# Design review: a nanobody against dephospho-CoA kinase

The target is dephospho-CoA kinase, the enzyme that catalyses the last step of coenzyme A synthesis. The site is mostly helical, with some loops, and mixes hydrophobic and charged side chains.

Target sequence: MLHILCGKIASGKSTLSAKLAQQPMTIVISEDQWLAHLYADEMKTVSDYIFCSSKLRNAMEPHLIALLKAGLSVVLDFPANTIANREWMKSIIDITAADHRLHFIDVPDEVCLTRLRLRNQSGTHNFSATDEQFALITRYFVAPRKEEGFNIVLHN

Starting nanobody (VHH): EVQLLESGGGLVQPGGSLRLSCAASGRTDGINVMAWFRQAPGKERELVSEILNDGRTYYADSVKGRFTISRDNSKNTLYLQMNSLKPEDTAVYYCNAKFIGGGLIDDYWGQGTLVTVSS

The predicted pose of the binder on its target:
């Protein structure tokens, strides 16, 4: 079983990921953890992140295929908020013929923004700068569409 | 590092046309958004148009139907076709490129190109 998580910043993806990981024979593969281990000192800019993330996906693709064919369930904690993100994940599903769930955490923008503000208060950050980042990043969010061919599970 | 170089500005009569170009160089792989902004004298810089790497476009209401944004990914070049120009379109036009990833945004700006619409 491949689990894919789609949702806006602060929508609850981490909570759902942890819940899914409690299932038998289930592992989490986290982009952030792998990038931190491989590239922490090499990622200064967003362009560095994009480059390092591309290399990680190339390395992880054969590993994901092998894990799914071995009968493991995987929570793939990689970005899945654009059509291009999901096309890569769909290719892995198609190669393996694995069962999958695209978990769409459909939370209104205002709820996500409120949760983000609360998270930032604990970190002593400027709210106005964070609100601007939320708005810009949210413009890139593309809700999953039926024609993409995923088994979509709606949350909230 | 990304470098942006605008060209194609100039003096044009009302009703005329201009085509702006923006050549991107350096680390251009993964640019998520390219955009045109403009700043008229005494005004704040404003978004004119943008094009996302998935082809989606946005136009400010003041330019809809008159301006067309396009991108040639093979040449890393952004274009703005400006038709039916009006005196209120007079501004310095800036090219902008954004990288978006990991919950972060990086912006890069060109030097600007002057467009003057005057009879």
């Amino acid at each position: 079983m491949l689990h894919i998580l789609c949702g806006k910043i602060a929508s609850g993806k981490s909570t759902l990921s942890a819940k899914l990981a409690q299932q038998p024979m289930t592992i989490v593969i986290s982009e952030d953890q792998w990038l931190a281990h491989l590239y922490a000192d090499e990622m200064k800019t967003v362009s560095d992140y994009i480059f390092c993330s591309s290399k990680l996906r190339n390395a992880m693709e054969p590993h994901l295929i092998a894990l799914l064919k071995a009968g493991l369930s995987v929570v793939l904690d990689f970005p899945a908020n654009t059509i291009a993100n999901r096309e890569w994940m769909k290719s892995i599903i198609d190669i393996t013929a694995a069962d999958h769930r695209l978990h769409f955490i459909d939370v209104p923008d205002e709820v996500c923004l409120t949760r983000l503000r609360l998270r930032n208060q604990s970190g002593t950050h400027n709210f106005s700068a964070t609100d601007e980042q939320f708005a810009l990043i949210t413009r890139y969010f593309v809700a999953p569409r039926k024609e993409e061919g995923f088994n979509i599970v709606l949350h909230n | 590092e990304v470098q942006l170089l605008e060209s194609g500005g100039g003096l044009v009569q009302p009703g005329g046309s201009l085509r702006l170009s923006c050549a991107a160089s350096g680390r251009t792989d993964g640019i998520n958004v390219m955009a045109w902004f403009r700043q008229a004298p005494g005004k704040e810089r404003e978004l004119v148009s943008e094009i996302l790497n998935d082809g989606r476009t946005y136009y400010a209401d003041s330019v809809k139907g008159r301006f067309t944004i396009s991108r040639d990914n093979s040449k890393n070049t952004l274009y703005l076709q400006m038709n039916s120009l009006k005196p209120e379109d007079t501004a310095v036009y800036y090219c902008n490129a954004k990288f978006i990833g990991g919950g972060l945004i990086d912006d890069y700006w060109g030097q600007g190109t002057l467009v003057t619409v005057s009879s």

All structures and binding changes here are computational predictions, not experimental observations. Numbering runs sequentially along each chain and follows no antibody scheme. Each candidate is made from the reference, the best design so far, and compared with it.

## I to N at position 105

Binder I105, in CDR3, rests against target L136 and I137. The substitution pushes predicted binding sharply downward, and the starting design remains the reference. The candidate cannot be placed reliably on the target; a polar amide probably suits this hydrophobic patch poorly.

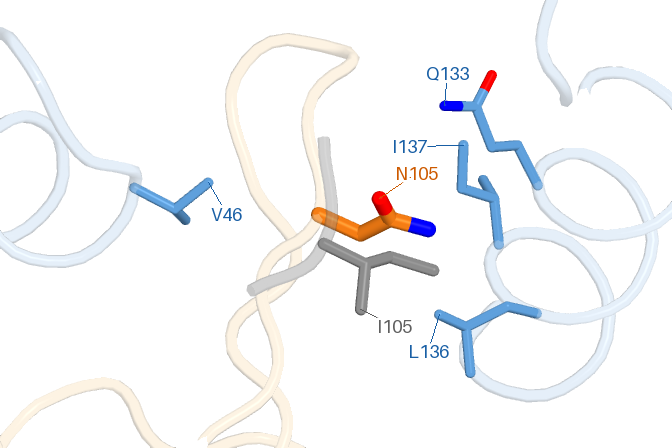
I to N at position 105, with the old side chain gray, the new one orange, and target V46, Q133, L136 and I137 blue. These views use one predicted model apiece and draw its polar contacts as dashes; the text counts only contacts that most of the models share.

## G to Y at position 101

Binder G101, in CDR3, only grazes target V46 and Y49. Bearing tyrosine here, the nanobody is predicted to bind more strongly, and it becomes the reference.

The tyrosine hydrogen-bonds to target E31 and S53 and also lies against Y49, I50 and P79, while binder L104 gains contact with target V46 and Y49. The ring likely fills space that glycine leaves empty, bringing its hydroxyl within reach of polar partners.

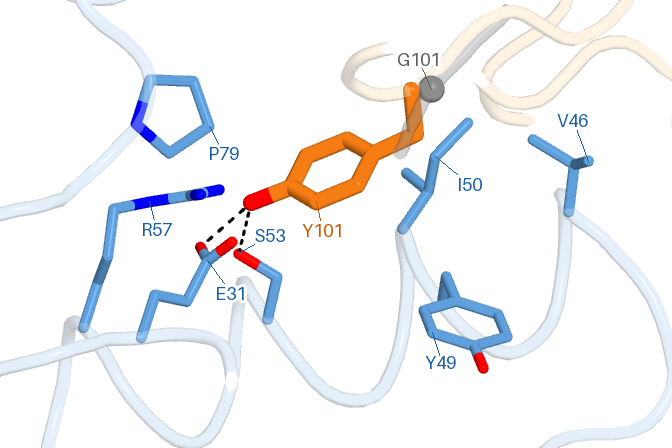
G to Y at position 101, near target E31, Y49, I50, S53 and P79.

## L to Y at position 52 and D to R at position 106

Binder L52, in CDR2, touches target Y140; binder D106, in CDR3, sits against target V46 and hydrogen-bonds to its backbone. By the model's reckoning, this candidate is a far weaker binder than the reference, and it is dropped.

No dependable pose emerges. Crowding at 52 or a lost hydrogen bond at 106 could be responsible, but the two cannot be separated.

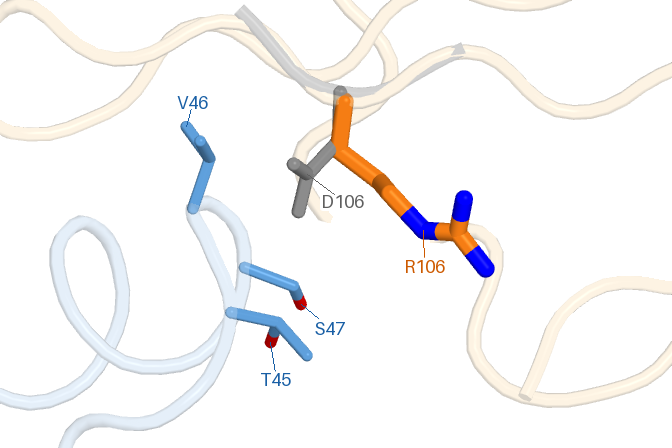
D to R at position 106, laid onto the earlier design's pose beside target T45, V46 and S47.

## Y to E at position 58 and I to V at position 105

Binder Y58, in CDR2, contacts target R139, and binder I105 meets target Q133, L136 and I137. With both substitutions, binding is expected to stay about level, so the reference stands.

Binder E58 finds no lasting partner, while V105 still reaches target L136 and I137. A smaller hydrophobic residue seems adequate at 105, and the contact from 58 looks dispensable.

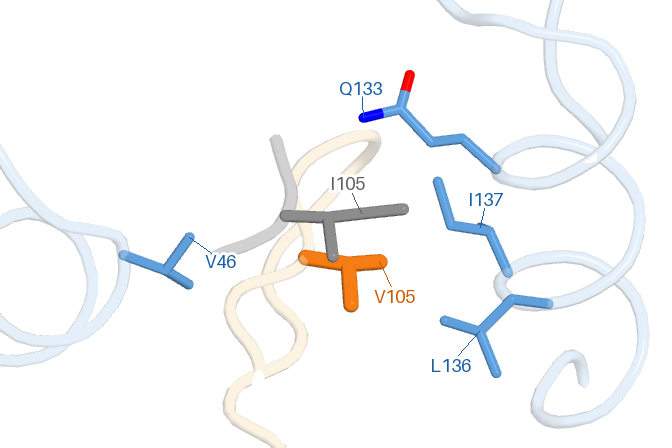
I to V at position 105, near target V46, Q133, L136 and I137.

## L to R at position 104

Binder L104, in CDR3, leans on target V46 and Y49. With arginine in place, the modelled nanobody binds about as well, and leucine stays. Arginine touches the same residues, so its aliphatic stem probably stands in for leucine.

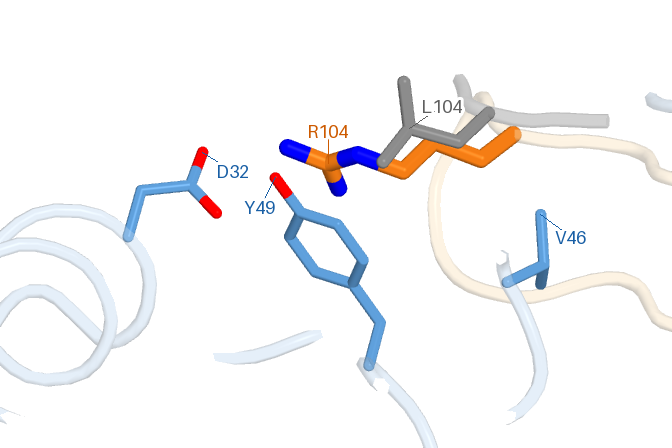
L to R at position 104, near target D32, V46 and Y49.

## L to I at position 52 and N to K at position 53

In the binder's CDR2, L52 lies against target Y140, which N53 only brushes. Predicted affinity stays about the same, and neither substitution is kept. Isoleucine preserves the contact, as might be expected of a leucine isomer, while lysine has no persistent partner.

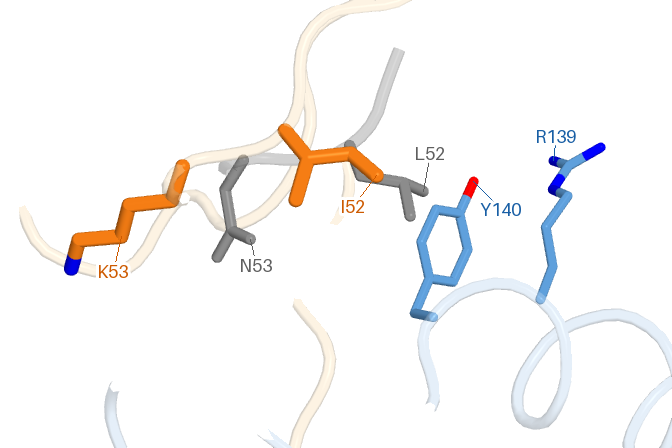
L to I at position 52 and N to K at position 53, near target R139 and Y140.

## D to E at position 107

Binder D107, in CDR3, makes no sustained contact with the target. The substitution pushes computed binding upward, and this candidate becomes the reference. The longer glutamate just reaches target L136, a contact too faint to explain the gain.

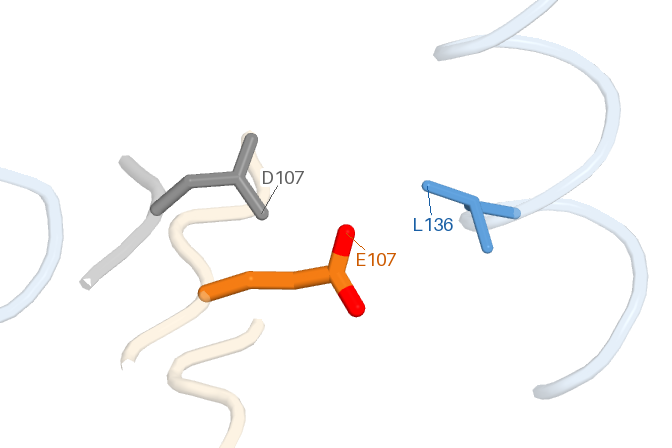
D to E at position 107, beside target L136.

## G to D at position 103 and L to R at position 104

In the binder's CDR3, G103 skims target I9 and I137, and L104 rests on target V46 and Y49. Bearing both substitutions, the nanobody is predicted to bind more strongly, and the pair enters the reference.

Binder D103 settles against target I9 and F127. Binder R104 keeps leucine's contacts, adds target F127 and forms a salt bridge with target D32. Since arginine alone is neutral in an earlier reference, the gain may come from aspartate or from cooperation, perhaps with aspartate shaping the loop so that the bridge can form.

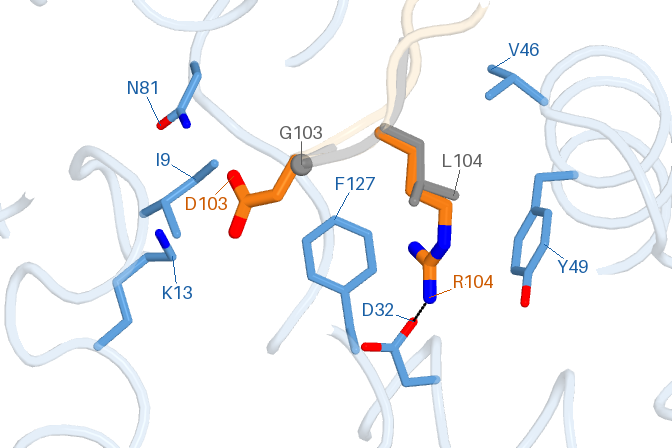
G to D at position 103 and L to R at position 104, near target I9, D32, V46, Y49 and F127.

## K to F at position 98

Binder K98, in CDR3, lies along target Y140. The model rates this candidate a weaker binder than the reference, so lysine stays.

Phenylalanine meets target L136 instead. Binder V33 and E50 lose their hold on target Y140, although binder N32 gains a hydrogen bond to it. The rearrangement around this tyrosine appears to cost more than it returns.

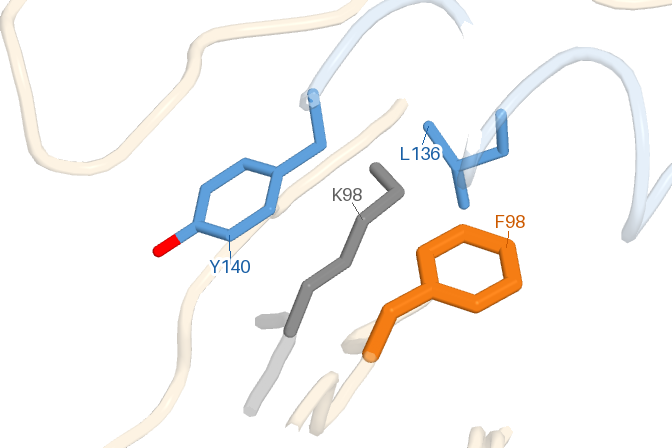
K to F at position 98, near target L136 and Y140.

## I to F at position 105

In the reference, binder I105 still sits on target L136 and I137. With phenylalanine, binding is expected to decrease, and the candidate is set aside. The ring touches target Q133 and L136 but misses I137, suggesting that shape matters here as well as hydrophobicity.

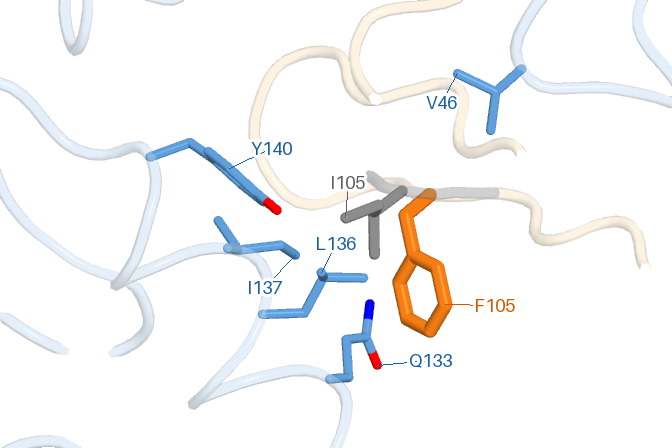
I to F at position 105, near target Q133, L136, I137 and Y140.

## D to T at position 29

Binder D29, in CDR1, has only glancing contact with target S47. With threonine in place, modelled binding is much the same, and the reference is unchanged. The contact remains marginal, so this position probably contributes little.

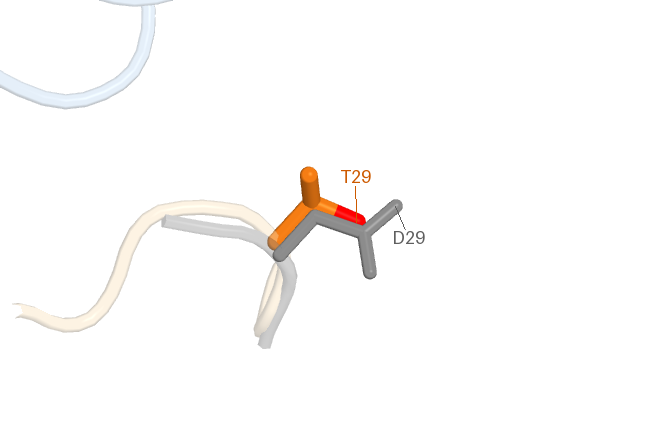
D to T at position 29, with no target residue close enough to be drawn.

## I to L at position 105

Binder I105 covers the hydrophobic pair of target L136 and I137. Predicted affinity for the leucine candidate holds roughly steady, and isoleucine is retained. Leucine keeps both contacts, consistent with a patch that accepts several branched aliphatic side chains.

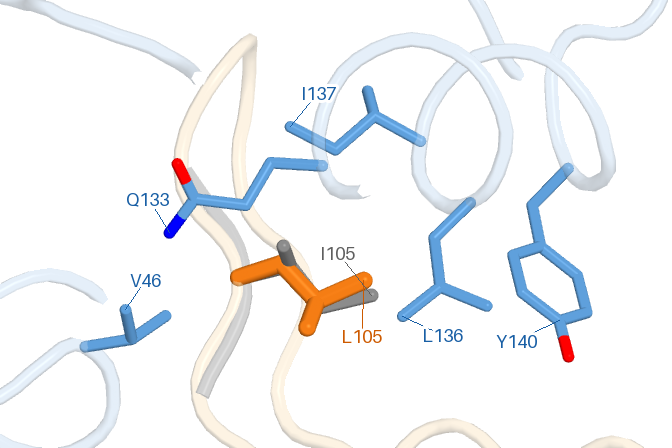
I to L at position 105, near target Q133, L136, I137 and Y140.

## R to L at position 27 and K to D at position 98

Binder R27, in CDR1, hydrogen-bonds to target S47 and forms a salt bridge with target D48; binder K98 contacts target Y140. Together, the substitutions push predicted binding steeply downward, and both are discarded.

Leucine makes no stable contact, and aspartate shifts to target L136. Binder E50 loses target Y140 as binder N32 engages it, and binder D103 loses target F127. Either substitution could contribute, since each removes a positive charge and disturbs a different part of the interface.

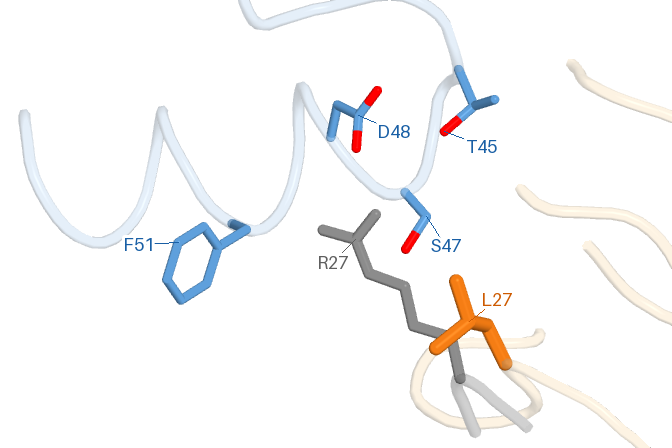
R to L at position 27, near target T45, S47, D48 and F51.

## E to I at position 50 and Y to A at position 101

Binder E50, in CDR2, forms a salt bridge with target R139 and a hydrogen bond with target Y140. Binder Y101 now hydrogen-bonds to target E31, S53 and R57. Bearing these substitutions, the nanobody is predicted to bind far less strongly, and the reference stands.

The candidate's placement is uncertain. Neither new side chain can make those polar bonds, a likely cause, though each one's share is unknown.

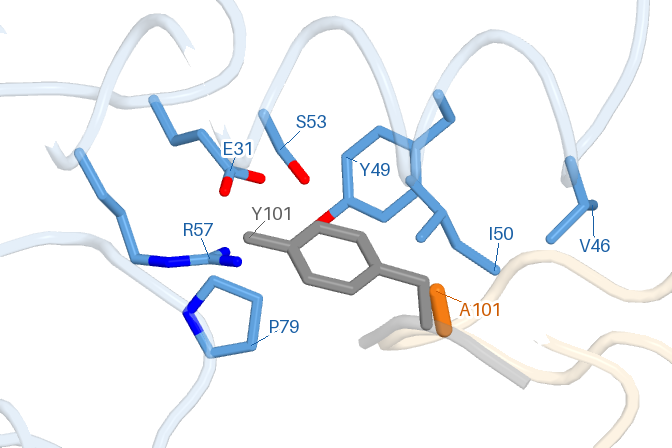
Y to A at position 101, near target E31, I50, S53, R57 and P79.

## R to V at position 27

Binder R27 engages target S47 and D48. By the model's reckoning, the valine candidate is a far weaker binder, so arginine stays.

Valine holds neither partner. Binder E50 and K98 also lose target Y140, while binder N32 gains it and binder D29 meets target I50. This single substitution isolates position 27, where arginine's reach and charge probably help orient the whole nanobody.

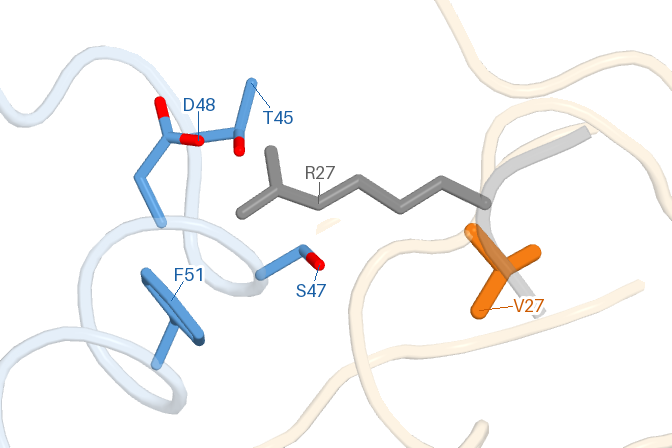
R to V at position 27, near target T45, S47, D48 and F51.

## R to K at position 104 and I to F at position 105

Binder R104 pairs with target D32 and touches target V46, Y49 and F127; binder I105 contacts target L136 and I137. With both substitutions, binding is expected to fall far below the reference, and neither is kept.

Lysine preserves the salt bridge but loses target F127, and phenylalanine again misses target I137. Binder E50 and K98 release target Y140, which gains a hydrogen bond from binder N32. The drop exceeds that of phenylalanine alone, suggesting that arginine offers more than charge.

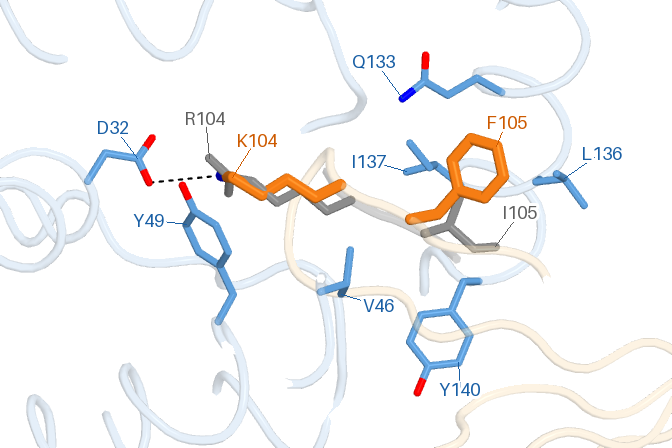
R to K at position 104 and I to F at position 105, near target D32, V46, Y49, L136 and I137.

## The final design

The best design carries four CDR3 substitutions: G to Y at position 101, G to D at position 103, L to R at position 104 and D to E at position 107. It is predicted to bind far better than the start, through a confidently modelled interface.

Final sequence: EVQLLESGGGLVQPGGSLRLSCAASGRTDGINVMAWFRQAPGKERELVSEILNDGRTYYADSVKGRFTISRDNSKNTLYLQMNSLKPEDTAVYYCNAKFIYGDRIDEYWGQGTLVTVSS

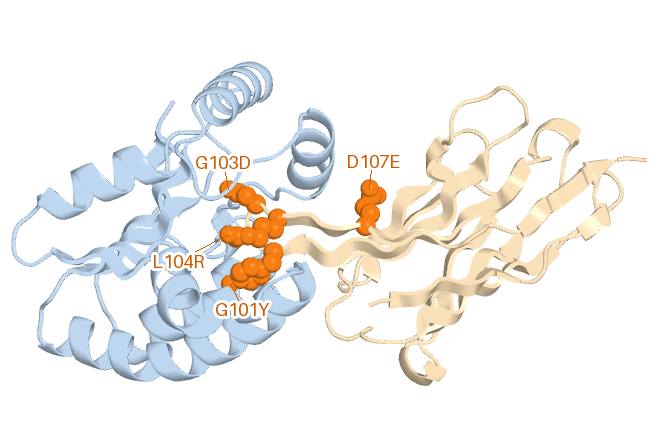
The final complex, with the target pale blue, the binder pale orange and side chains that differ from the start as orange spheres.

## What this target wants from a binder

In CDR3, the predictions favor tyrosine at 101 to bond with target E31, S53 and R57, and aspartate at 103 together with arginine at 104 to engage target I9, D32 and F127. Position 105 suits a branched aliphatic residue against target L136 and I137. Glutamate is favored at 107 and ends up against target L136, though the reason for its benefit is unclear. Binder F99 and D106 hold the region around target V46, but neither is tested alone.

Elsewhere, the predictions favor keeping binder R27 opposite target S47 and D48, and probably binder E50 opposite target R139. Target Y140 is surrounded by binder V33, E50, L52, K98 and I100, an arrangement that seems worth preserving. Binder positions 29, 53 and 58 appear more tolerant.

The predictions argue against asparagine or phenylalanine at 105, short hydrophobic residues at 27 and phenylalanine at 98. They also caution against assuming that lysine can replace arginine at 104.